User: What chemical problem does this site on a STAS/SEC14 domain-containing protein from Hyphomicrobiales pose for an antibody Fv?
Target sequence: MIEVLSAPDNIAAFRVAGTVTASDYDQIIPAIEEKLSDHEDIGILADLTGFEDMTGDALRRDLEYGLSKLGEFHRFKRAAVITDKQ
Starting heavy and light chains: VH: EVQLQESGPGLAKPSQTLSLTCSVTGSSITSDLWNWIRKFPGNKLEYMGYIRYFGLTYYNPSLKSQISITRDTSKNHYYLQLNSVTTEDTATYYCARLNVREFIMDVWGTGTTVTVSS VL: DIVLTQSPASLPVSLGQRATISCRASKSVLQNDDNWMHWYQQKPGQPPKPLIYLGDNLESGVPARFSGSGSGTDFTLNIHPVEEEDAATYYCQHDTSNPWTFGGGTKLEIK

The two are predicted to dock like this:
């Protein structure tokens, strides 16, 4: 399960709870792409305090998206993760 | 052509930290997903964990208190560290790349055997 | 954890015959029309080699005498006709969810 959080215009922010599935990426990817369309550079904030697991299908969606962005990684200026572990 | 090669000490003593290196050529480790797997005496395989882009890691819960996977992108190497080893950690250790589209580990190193013995 | 149970543990087979290896998952590995089950071959002194991905897809360079079938919890690797070079241990593996696990292996022996 994923929740898109309120954040400054140039930050895509998410809260993750339980198991991340491929359908959660149907919310994540458009939210990131909207920020990228509005700003040259963006930040990512992920609250992982409720994160438990990730399905293989979700991981594949994430890896495929990352591959599609290889030439654009410079546009992700900040990444922050909130966790009570690691 | 992508090639992976493990290197390590061959022999370790109980309670020591085991450190292994996977040297990758033919592809950058800054992309894709890079794995550690081990094979025990008796031919059982155990998935240990991965490191992927942005340095994000996953560890098998059975190893979480012992394992660390890191990388050096300038050398194109990634590493396995296993703390407080016992004789039960005697195994052949493999590094492998995940093929993103097939979701199968398609390129493996040749393996390095580590014996943990007093 | 999803437990993968392979049978048989050892499979003696004559050249030219069919070998059938079973892998049963304790929970379904079917997600969004894909079966997250894979098969590997490992010969002595070599790393595992991918054979079948996502249930029934043949990896590039693998002979057509190998095939995968099944869905959900019950999967089969078939080799027909068996050739001398097929003597190896075969493993199923899932990555449906964490942790990723392997089956216990099936050793194929040529008689």
């Amino acid at each position: 399960m994923i929740e898109v959080l309120s954040a400054p215009d140039n930050i895509a922010a998410f809260r993750v709870a339980g198991t991340v599935t491929a359908s959660d990426y149907d919310q994540i990817i458009p939210a990131i792409e909207e920020k990228l369309s509005d700003h040259e550079d963006i930040g990512i904030l992920a609250d992982l305090t409720g994160f438990e697991d990730m399905t293989g299908d979700a991981l594949r969606r994430d890896l495929e998206y990352g591959l599609s962005k290889l030439g654009e990684f410079h546009r992700f200026k900040r990444a922050a993760v909130i966790t009570d572990k690691q | 052509e992508v090639q992976l090669q493990e290197s390590g000490p061959g022999l370790a003593k109980p309670s020591q930290t085991l450190s292994l290196t996977c040297s990758v050529t033919g592809s950058s480790i800054t992309s894709d997903l890079w794995n550690w797997i081990r094979k025990f005496p008796g031919n059982k395989l155990e998935y240990m964990g991965y490191i992927r882009y942005f340095g994000l890691t996953y560890y098998n819960p059975s190893l979480k208190s012992q394992i660390s996977i890191t990388r050096d992108t300038s050398k194109n190497h990634y590493y396995l560290q296993l703390n407080s080893v016992t004789t039960e950690d005697t195994a052949t250790y493999y590094c492998a790349r995940l093929n993103v589209r097939e979701f199968i580990m398609d390129v493996w190193g040749t393996g390095t055997t580590v014996t943990v013995s007093s | 954890d999803i437990v993968l149970t392979q049978s048989p543990a050892s499979l003696p087979v004559s050249l030219g015959q069919r070998a059938t290896i079973s892998c049963r998952a304790s929970k379904s590995v079917l997600q969004n029309d894909d079966n997250w089950m894979h098969w590997y071959q490992q010969k002595p002194g070599q790393p595992p080699k991918p054979l079948i991905y996502l249930g029934d897809n043949l990896e590039s360079g693998v002979p057509a005498r190998f095939s995968g079938s099944g869905s959900g919890t019950d999967f089969t690797l078939n080799i027909h006709p068996v050739e001398e070079e097929d003597a190896a241990t075969y493993y199923c593996q899932h990555d449906t969810s964490n942790p990723w696990t392997f089956g216990g292996g099936t050793k194929l022996e040529i008689k």

Reply: The site mixes greasy and charged groups, so a binder must cover target L59, L63 and L67 while accommodating nearby D57, R60 and D62. Numbering runs sequentially along each chain. All structures and binding outcomes here are computed, and none has been measured.

User: Is light S97T worth pursuing for binding?

Reply: Not for binding; the prediction is unchanged. This CDR-L3 serine grazes target D53, M54 and G56, and threonine is similarly peripheral, brushing D53, M54 and T55. The starting design remains the parent.

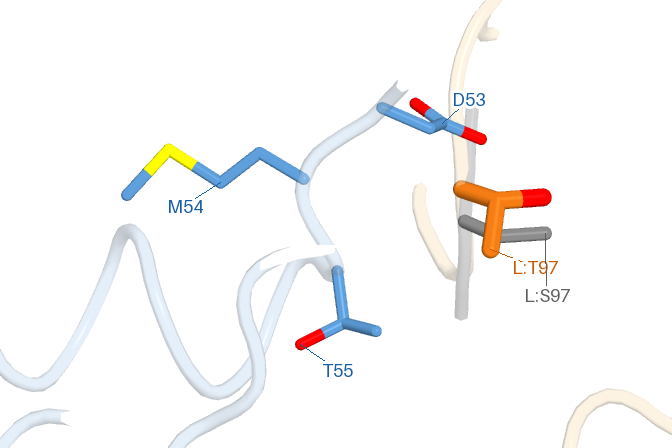
Light S97T beside target D53, M54 and T55, with the old side chain gray, the new one orange and the target blue. Only one of the repeated predictions is pictured each time, with dashes for its possible hydrogen bonds; the discussion ignores those that don't recur across predictions.

User: Is the variant with heavy Y50H, heavy V100I and light N98D predicted to strengthen or weaken binding?

Reply: Predicted to weaken it greatly. In the parent, heavy Y50 covers target L59, heavy V100 meets L63, E64 and L67, and light N98 hydrogen-bonds to D53 and the M54 backbone. Aspartate might repel target D53, but the variant has no reliable pose, and no single mutation can be blamed.

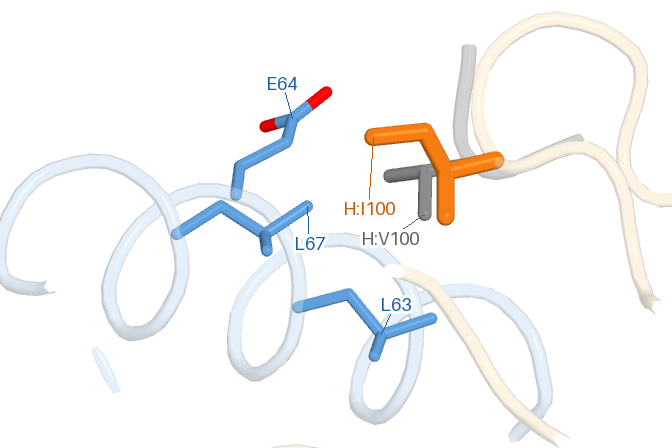
Heavy V100I with target L63, E64 and L67.

User: Assess whether light D95L damages binding.

Reply: It does; predicted binding suffers badly. This CDR-L3 aspartate only skims target G56, and the leucine variant cannot be placed confidently. So faint a contact doesn't explain the loss; perhaps aspartate supports the loop's shape.

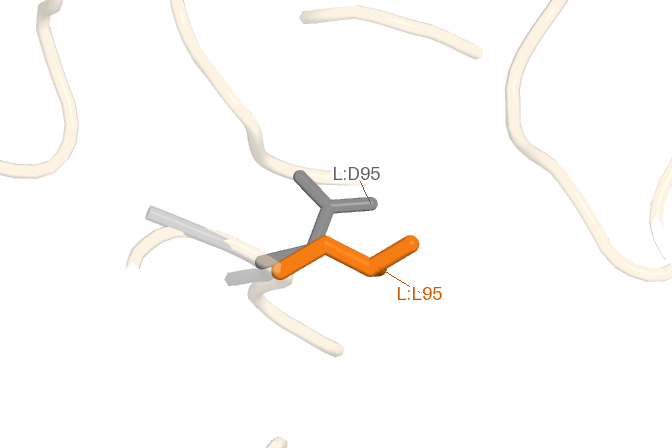
Light D95L, with no target residue close enough to draw.

User: Is heavy Y50L with light L54I worth pursuing?

Reply: No, it is predicted to bind far worse. Heavy Y50 in CDR-H2 rests on target L59, while light L54 in CDR-L2 hardly reaches R60. No dependable pose emerges. Both variants replacing the tyrosine fare badly, suggesting its ring matters, though neither isolates it.

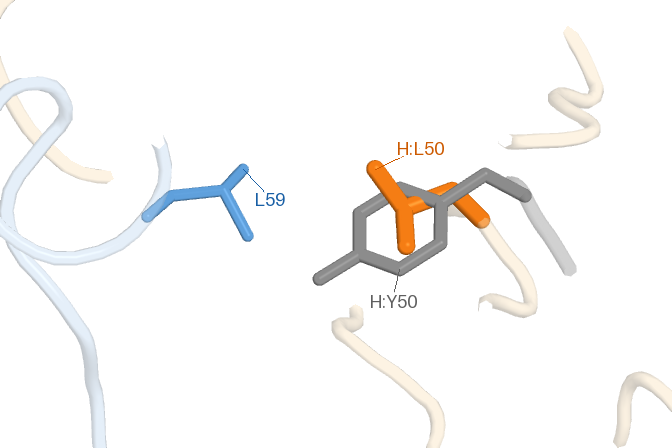
Heavy Y50L with target L59.

User: Does light W36F strengthen or weaken predicted binding?

Reply: It is predicted to strengthen it. Phenylalanine in CDR-L1 covers target G56, D57 and R60, as tryptophan does. Light Q31 gains packing and a backbone hydrogen bond at target D57, and heavy F54 reaches F76, while heavy R52 loses L63. The smaller ring may let neighbors settle closer. This becomes the parent.

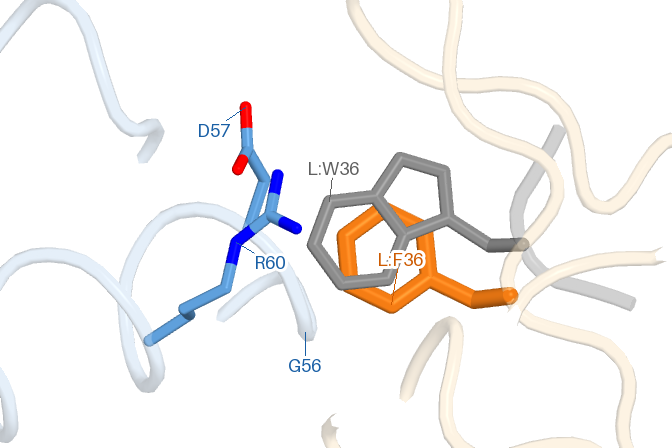
Light W36F against target G56, D57 and R60.

User: Assess whether heavy L98P damages binding.

Reply: It does; predicted binding falls. Leucine just brushes target L63, and proline makes no consistent contact. Proline restricts the backbone and lacks an amide hydrogen, so it may distort CDR-H3.

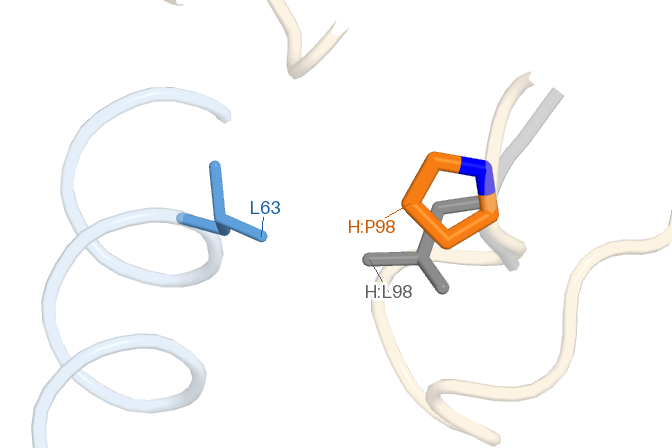
Heavy L98P near target L63.

User: Is light F36K worth pursuing?

Reply: No, predicted binding is much worse. Lysine forms a salt bridge with target D57, but gives up the ring's packing on G56, D57 and R60 and puts positive charge near R60. Light N98 also loses a backbone hydrogen bond to target D53. The salt bridge apparently cannot repay these costs.

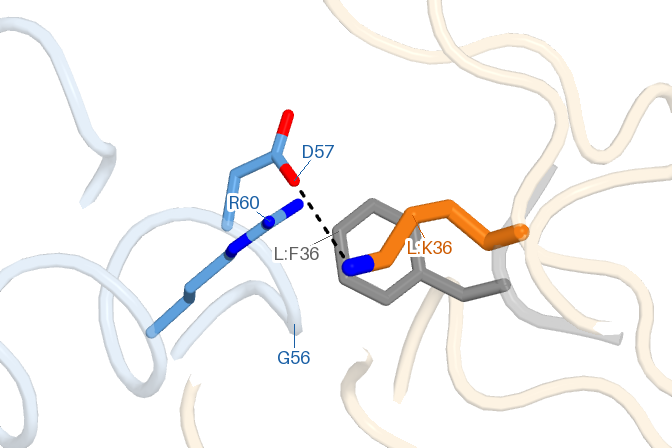
Light F36K with target G56, D57 and R60.

User: Would heavy L33Y strengthen or weaken binding?

Reply: It is predicted to weaken it sharply. This CDR-H1 leucine nestles against target L59 and L63, whereas the tyrosine variant has no trustworthy pose. A larger, rigid ring with a hydroxyl probably fits poorly against those leucines.

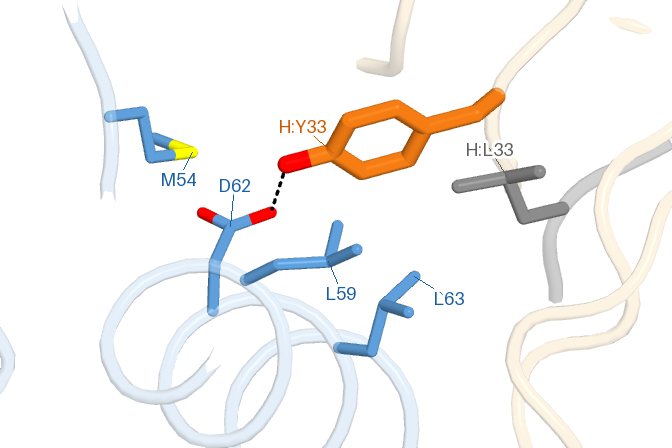
Heavy L33Y near target M54, L59, D62 and L63.

User: Assess whether heavy R52K with light N32S damages binding.

Reply: It doesn't; predicted binding improves. Heavy K52 keeps arginine's salt bridge to target D62 but loses its packing on L59. Light S32 keeps asparagine's hydrogen bond to target D57 and now packs there too. Heavy Y58 gains a hydrogen bond to target D53 as light N98 loses one, and light Q31 gains one to the G56 backbone. Smaller partners may suit these aspartates, though the credit cannot be divided. Both mutations join the parent.

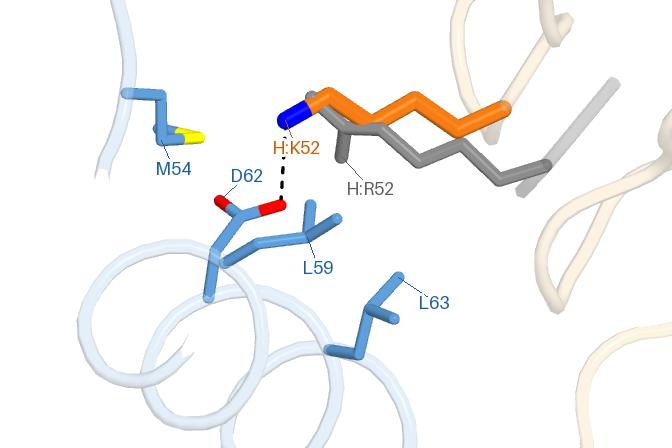
Heavy R52K near target M54, L59, D62 and L63.

User: Is the heavy S31H, Y53H and Y58I variant worth pursuing?

Reply: Yes, it is predicted to bind better. Heavy 31 shifts from target F73 to L70. Heavy H53 still packs against and hydrogen-bonds to target D62, but lacks tyrosine's bond to that backbone and its contacts with L63 and G66. Heavy I58 stays on target F51 while giving up the hydrogen bond to D53. These contacts don't explain the gain, and no mutation is isolated. All three enter the parent.

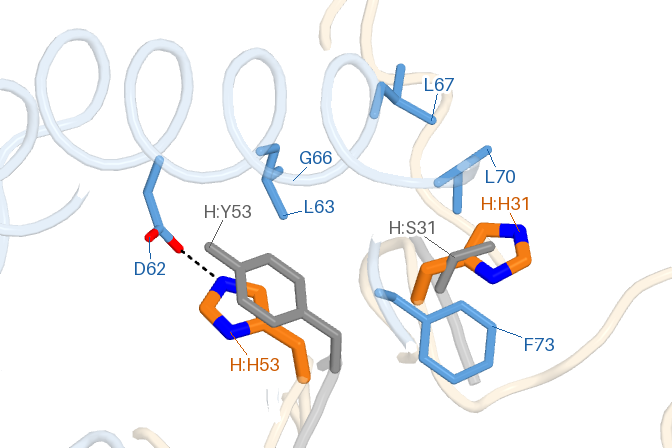
Heavy Y53H and S31H near target D62, L63, G66, L67, L70 and F73.

User: Do heavy L56I, heavy I58L and light T96S together strengthen or weaken binding?

Reply: Neither; predicted binding stays about the same. Heavy I56 adds target L48 to leucine's contact with V81, heavy L58 stays on F51, and light S96 keeps the hydrogen bond to G56. Each swap preserves the side chain's general character, and the parent stands.

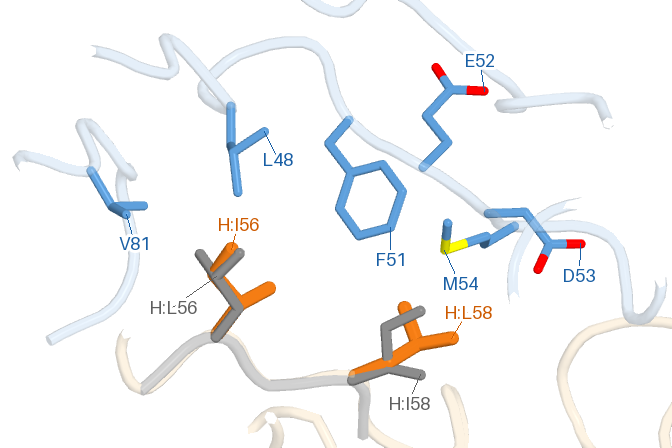
Heavy I58L and L56I near target L48, F51, E52, D53, M54 and V81.

User: Assess whether just heavy I58L and light T96S damage binding.

Reply: They don't; predicted binding is stable. Either heavy-chain isomer offers target F51 a greasy surface. Light 96 bonds to target G56 backbone to backbone, which plausibly makes threonine's methyl dispensable.

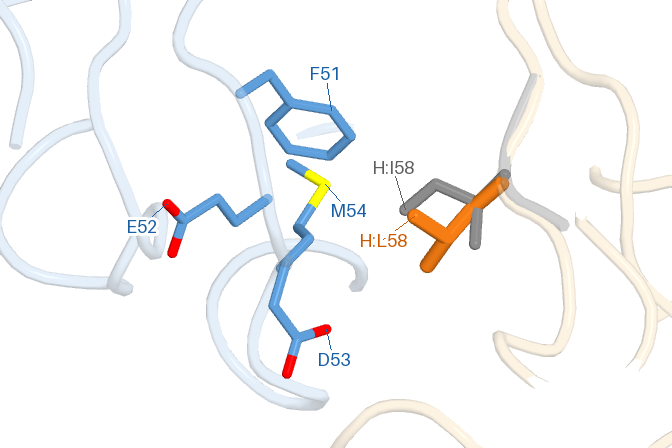
Heavy I58L near target F51, E52, D53 and M54.

User: Is heavy F54Y with heavy F103N worth pursuing?

Reply: No, it is expected to bind worse. In the parent, heavy F54 touches target strand residues I44 and A79; tyrosine keeps only A79. Heavy F103 in CDR-H3 covers target G56, L59 and R60, while asparagine merely grazes G56 and R60. Heavy L56 gains target L48, but heavy H53 loses packing on D62. Reduced nonpolar coverage is a likely cause, from either mutation or both.

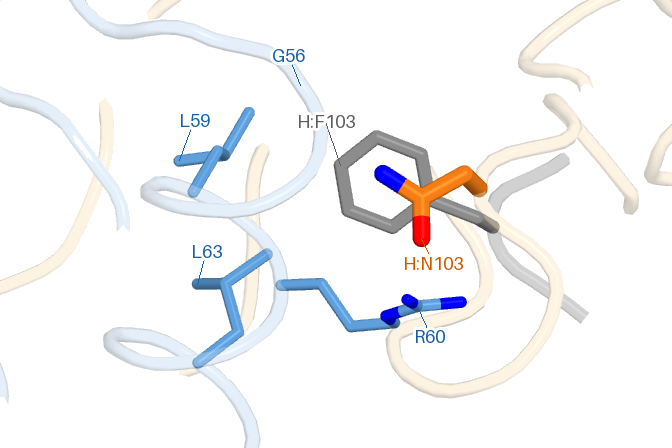
Heavy F103N near target G56, L59, R60 and L63.

User: Do heavy L56V, heavy F103R and light N98V strengthen or weaken binding?

Reply: They are predicted to weaken it. Heavy V56 trades target V81 for L48. Heavy R103 touches target G56 and L59 and hydrogen-bonds to the G56 backbone, but loses the ring's contact with R60. Light V98 retains its backbone bond to target D53 and adds packing, and heavy K52 reaches L59. Both variants lacking heavy F103 do worse, hinting that the ring matters, although other mutations accompany each.

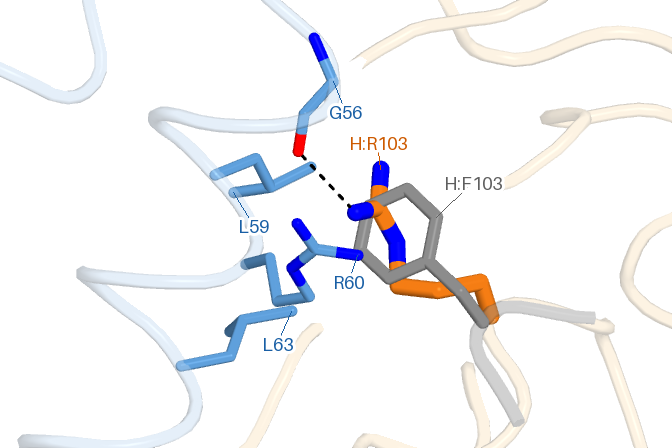
Heavy F103R near target G56, L59, R60 and L63.

User: Assess whether heavy V100I alone damages binding.

Reply: It doesn't; predicted binding holds steady. Both CDR-H3 side chains meet target L63, E64 and L67, so the extra carbon seems to fit without benefit. This points to heavy Y50H or light N98D in the earlier triple's loss, though the parent differs.

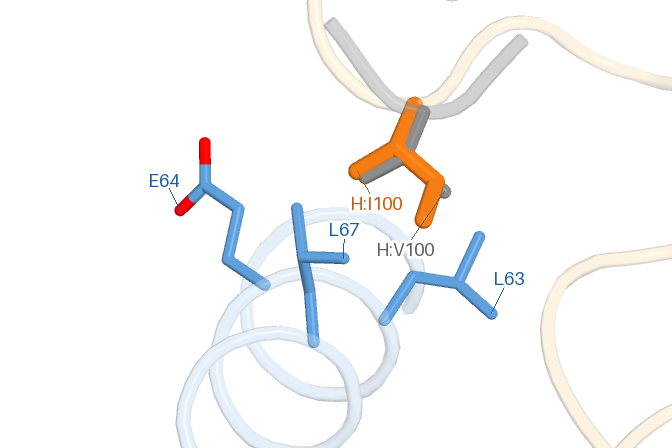
Heavy V100I against target L63, E64 and L67.

User: Is heavy L56I with light M37L worth pursuing?

Reply: Not for binding; the prediction is about level. Heavy I56 again reaches target L48 as well as V81, while neither methionine nor leucine at light 37 consistently touches the target.

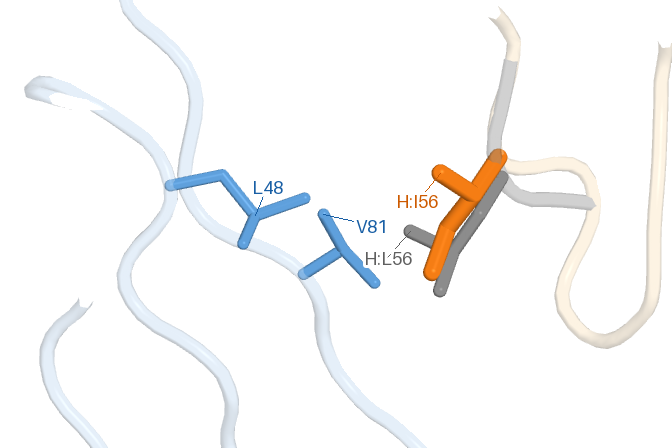
Heavy L56I with target L48 and V81.

User: Does heavy L56I by itself strengthen or weaken binding?

Reply: Neither; computed binding is much the same. Isoleucine in CDR-H2 keeps target V81 and adds L48, so an extra contact need not bring a gain. The parent keeps leucine.

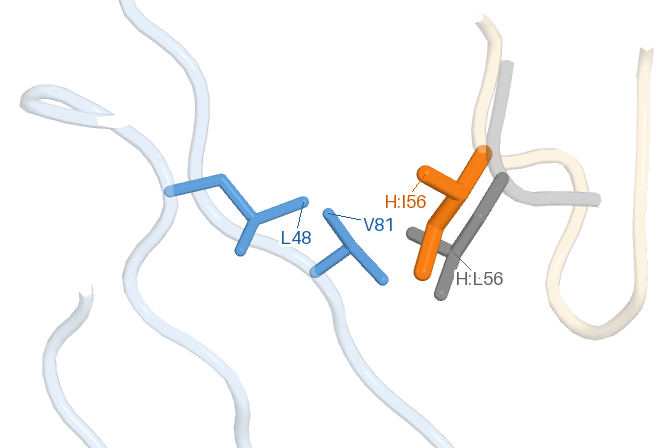
Heavy L56I alone, beside target L48 and V81.

User: Assess whether heavy D32G with heavy V100I damages binding.

Reply: It doesn't; predicted binding is stable. Heavy D32 in CDR-H1 skims target L63 and L67, and glycine skims only L63. Heavy I100 keeps target L63 and E64 but loses L67, while heavy H53 gains L63. These small shifts may offset each other, and neither mutation is kept.

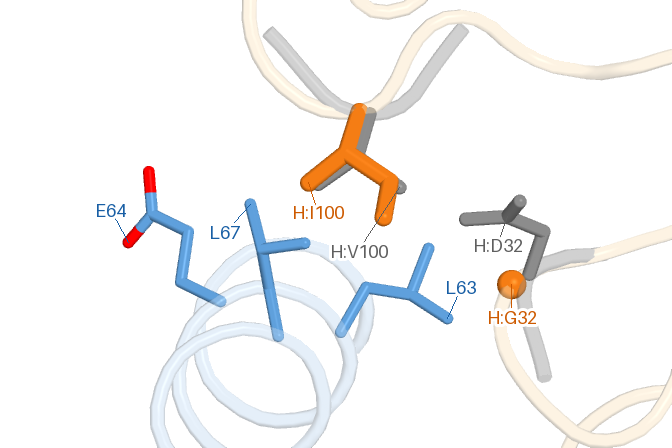
Heavy V100I and D32G near target L63, E64 and L67.

User: Which design comes out best overall?

Reply: The one carrying heavy S31H, R52K, Y53H and Y58I with light N32S and W36F. It is predicted to bind far better than the start, with a confidently modelled interface.
Its sequences: VH: EVQLQESGPGLAKPSQTLSLTCSVTGSSITHDLWNWIRKFPGNKLEYMGYIKHFGLTIYNPSLKSQISITRDTSKNHYYLQLNSVTTEDTATYYCARLNVREFIMDVWGTGTTVTVSS VL: DIVLTQSPASLPVSLGQRATISCRASKSVLQSDDNFMHWYQQKPGQPPKPLIYLGDNLESGVPARFSGSGSGTDFTLNIHPVEEEDAATYYCQHDTSNPWTFGGGTKLEIK

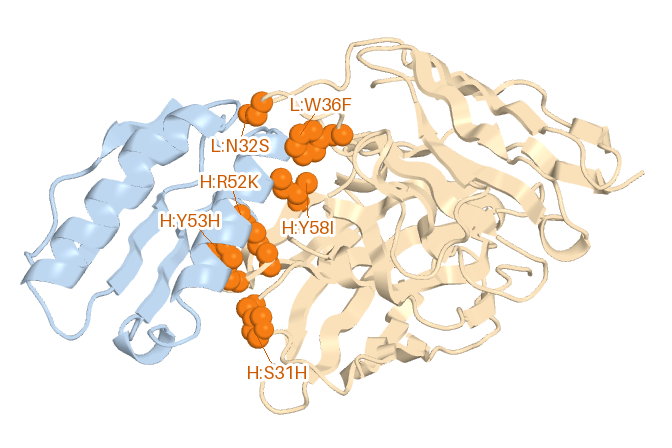
The final complex, with the target pale blue, the binder pale orange and side chains that differ from the start as orange spheres.

User: What does this target want from a binder?

Reply: The predictions favor nonpolar cover for its helical leucines: heavy L33, Y50 and F103 and light W100 around target L59, and valine or isoleucine at heavy 100 against L63. Over target G56, D57 and R60, they prefer phenylalanine at light 36 to tryptophan or lysine. Further out, heavy F54 meets target I44 and A79, heavy H31 meets L70, and leucine or isoleucine serves at heavy 56 and 58, against V81 and F51.

The favored design also pairs the charges: heavy K52 and H53 with target D62, light Q31 and S32 with D57, and light D34 with R60. Light 96 and 98 add hydrogen bonds through their backbones.

The predictions argue against tyrosine at heavy 33, proline at heavy 98, leucine at light 95 and positive charge at light 36. Less certainly, since those mutations come in groups, they discourage replacing the rings of heavy Y50 and F103.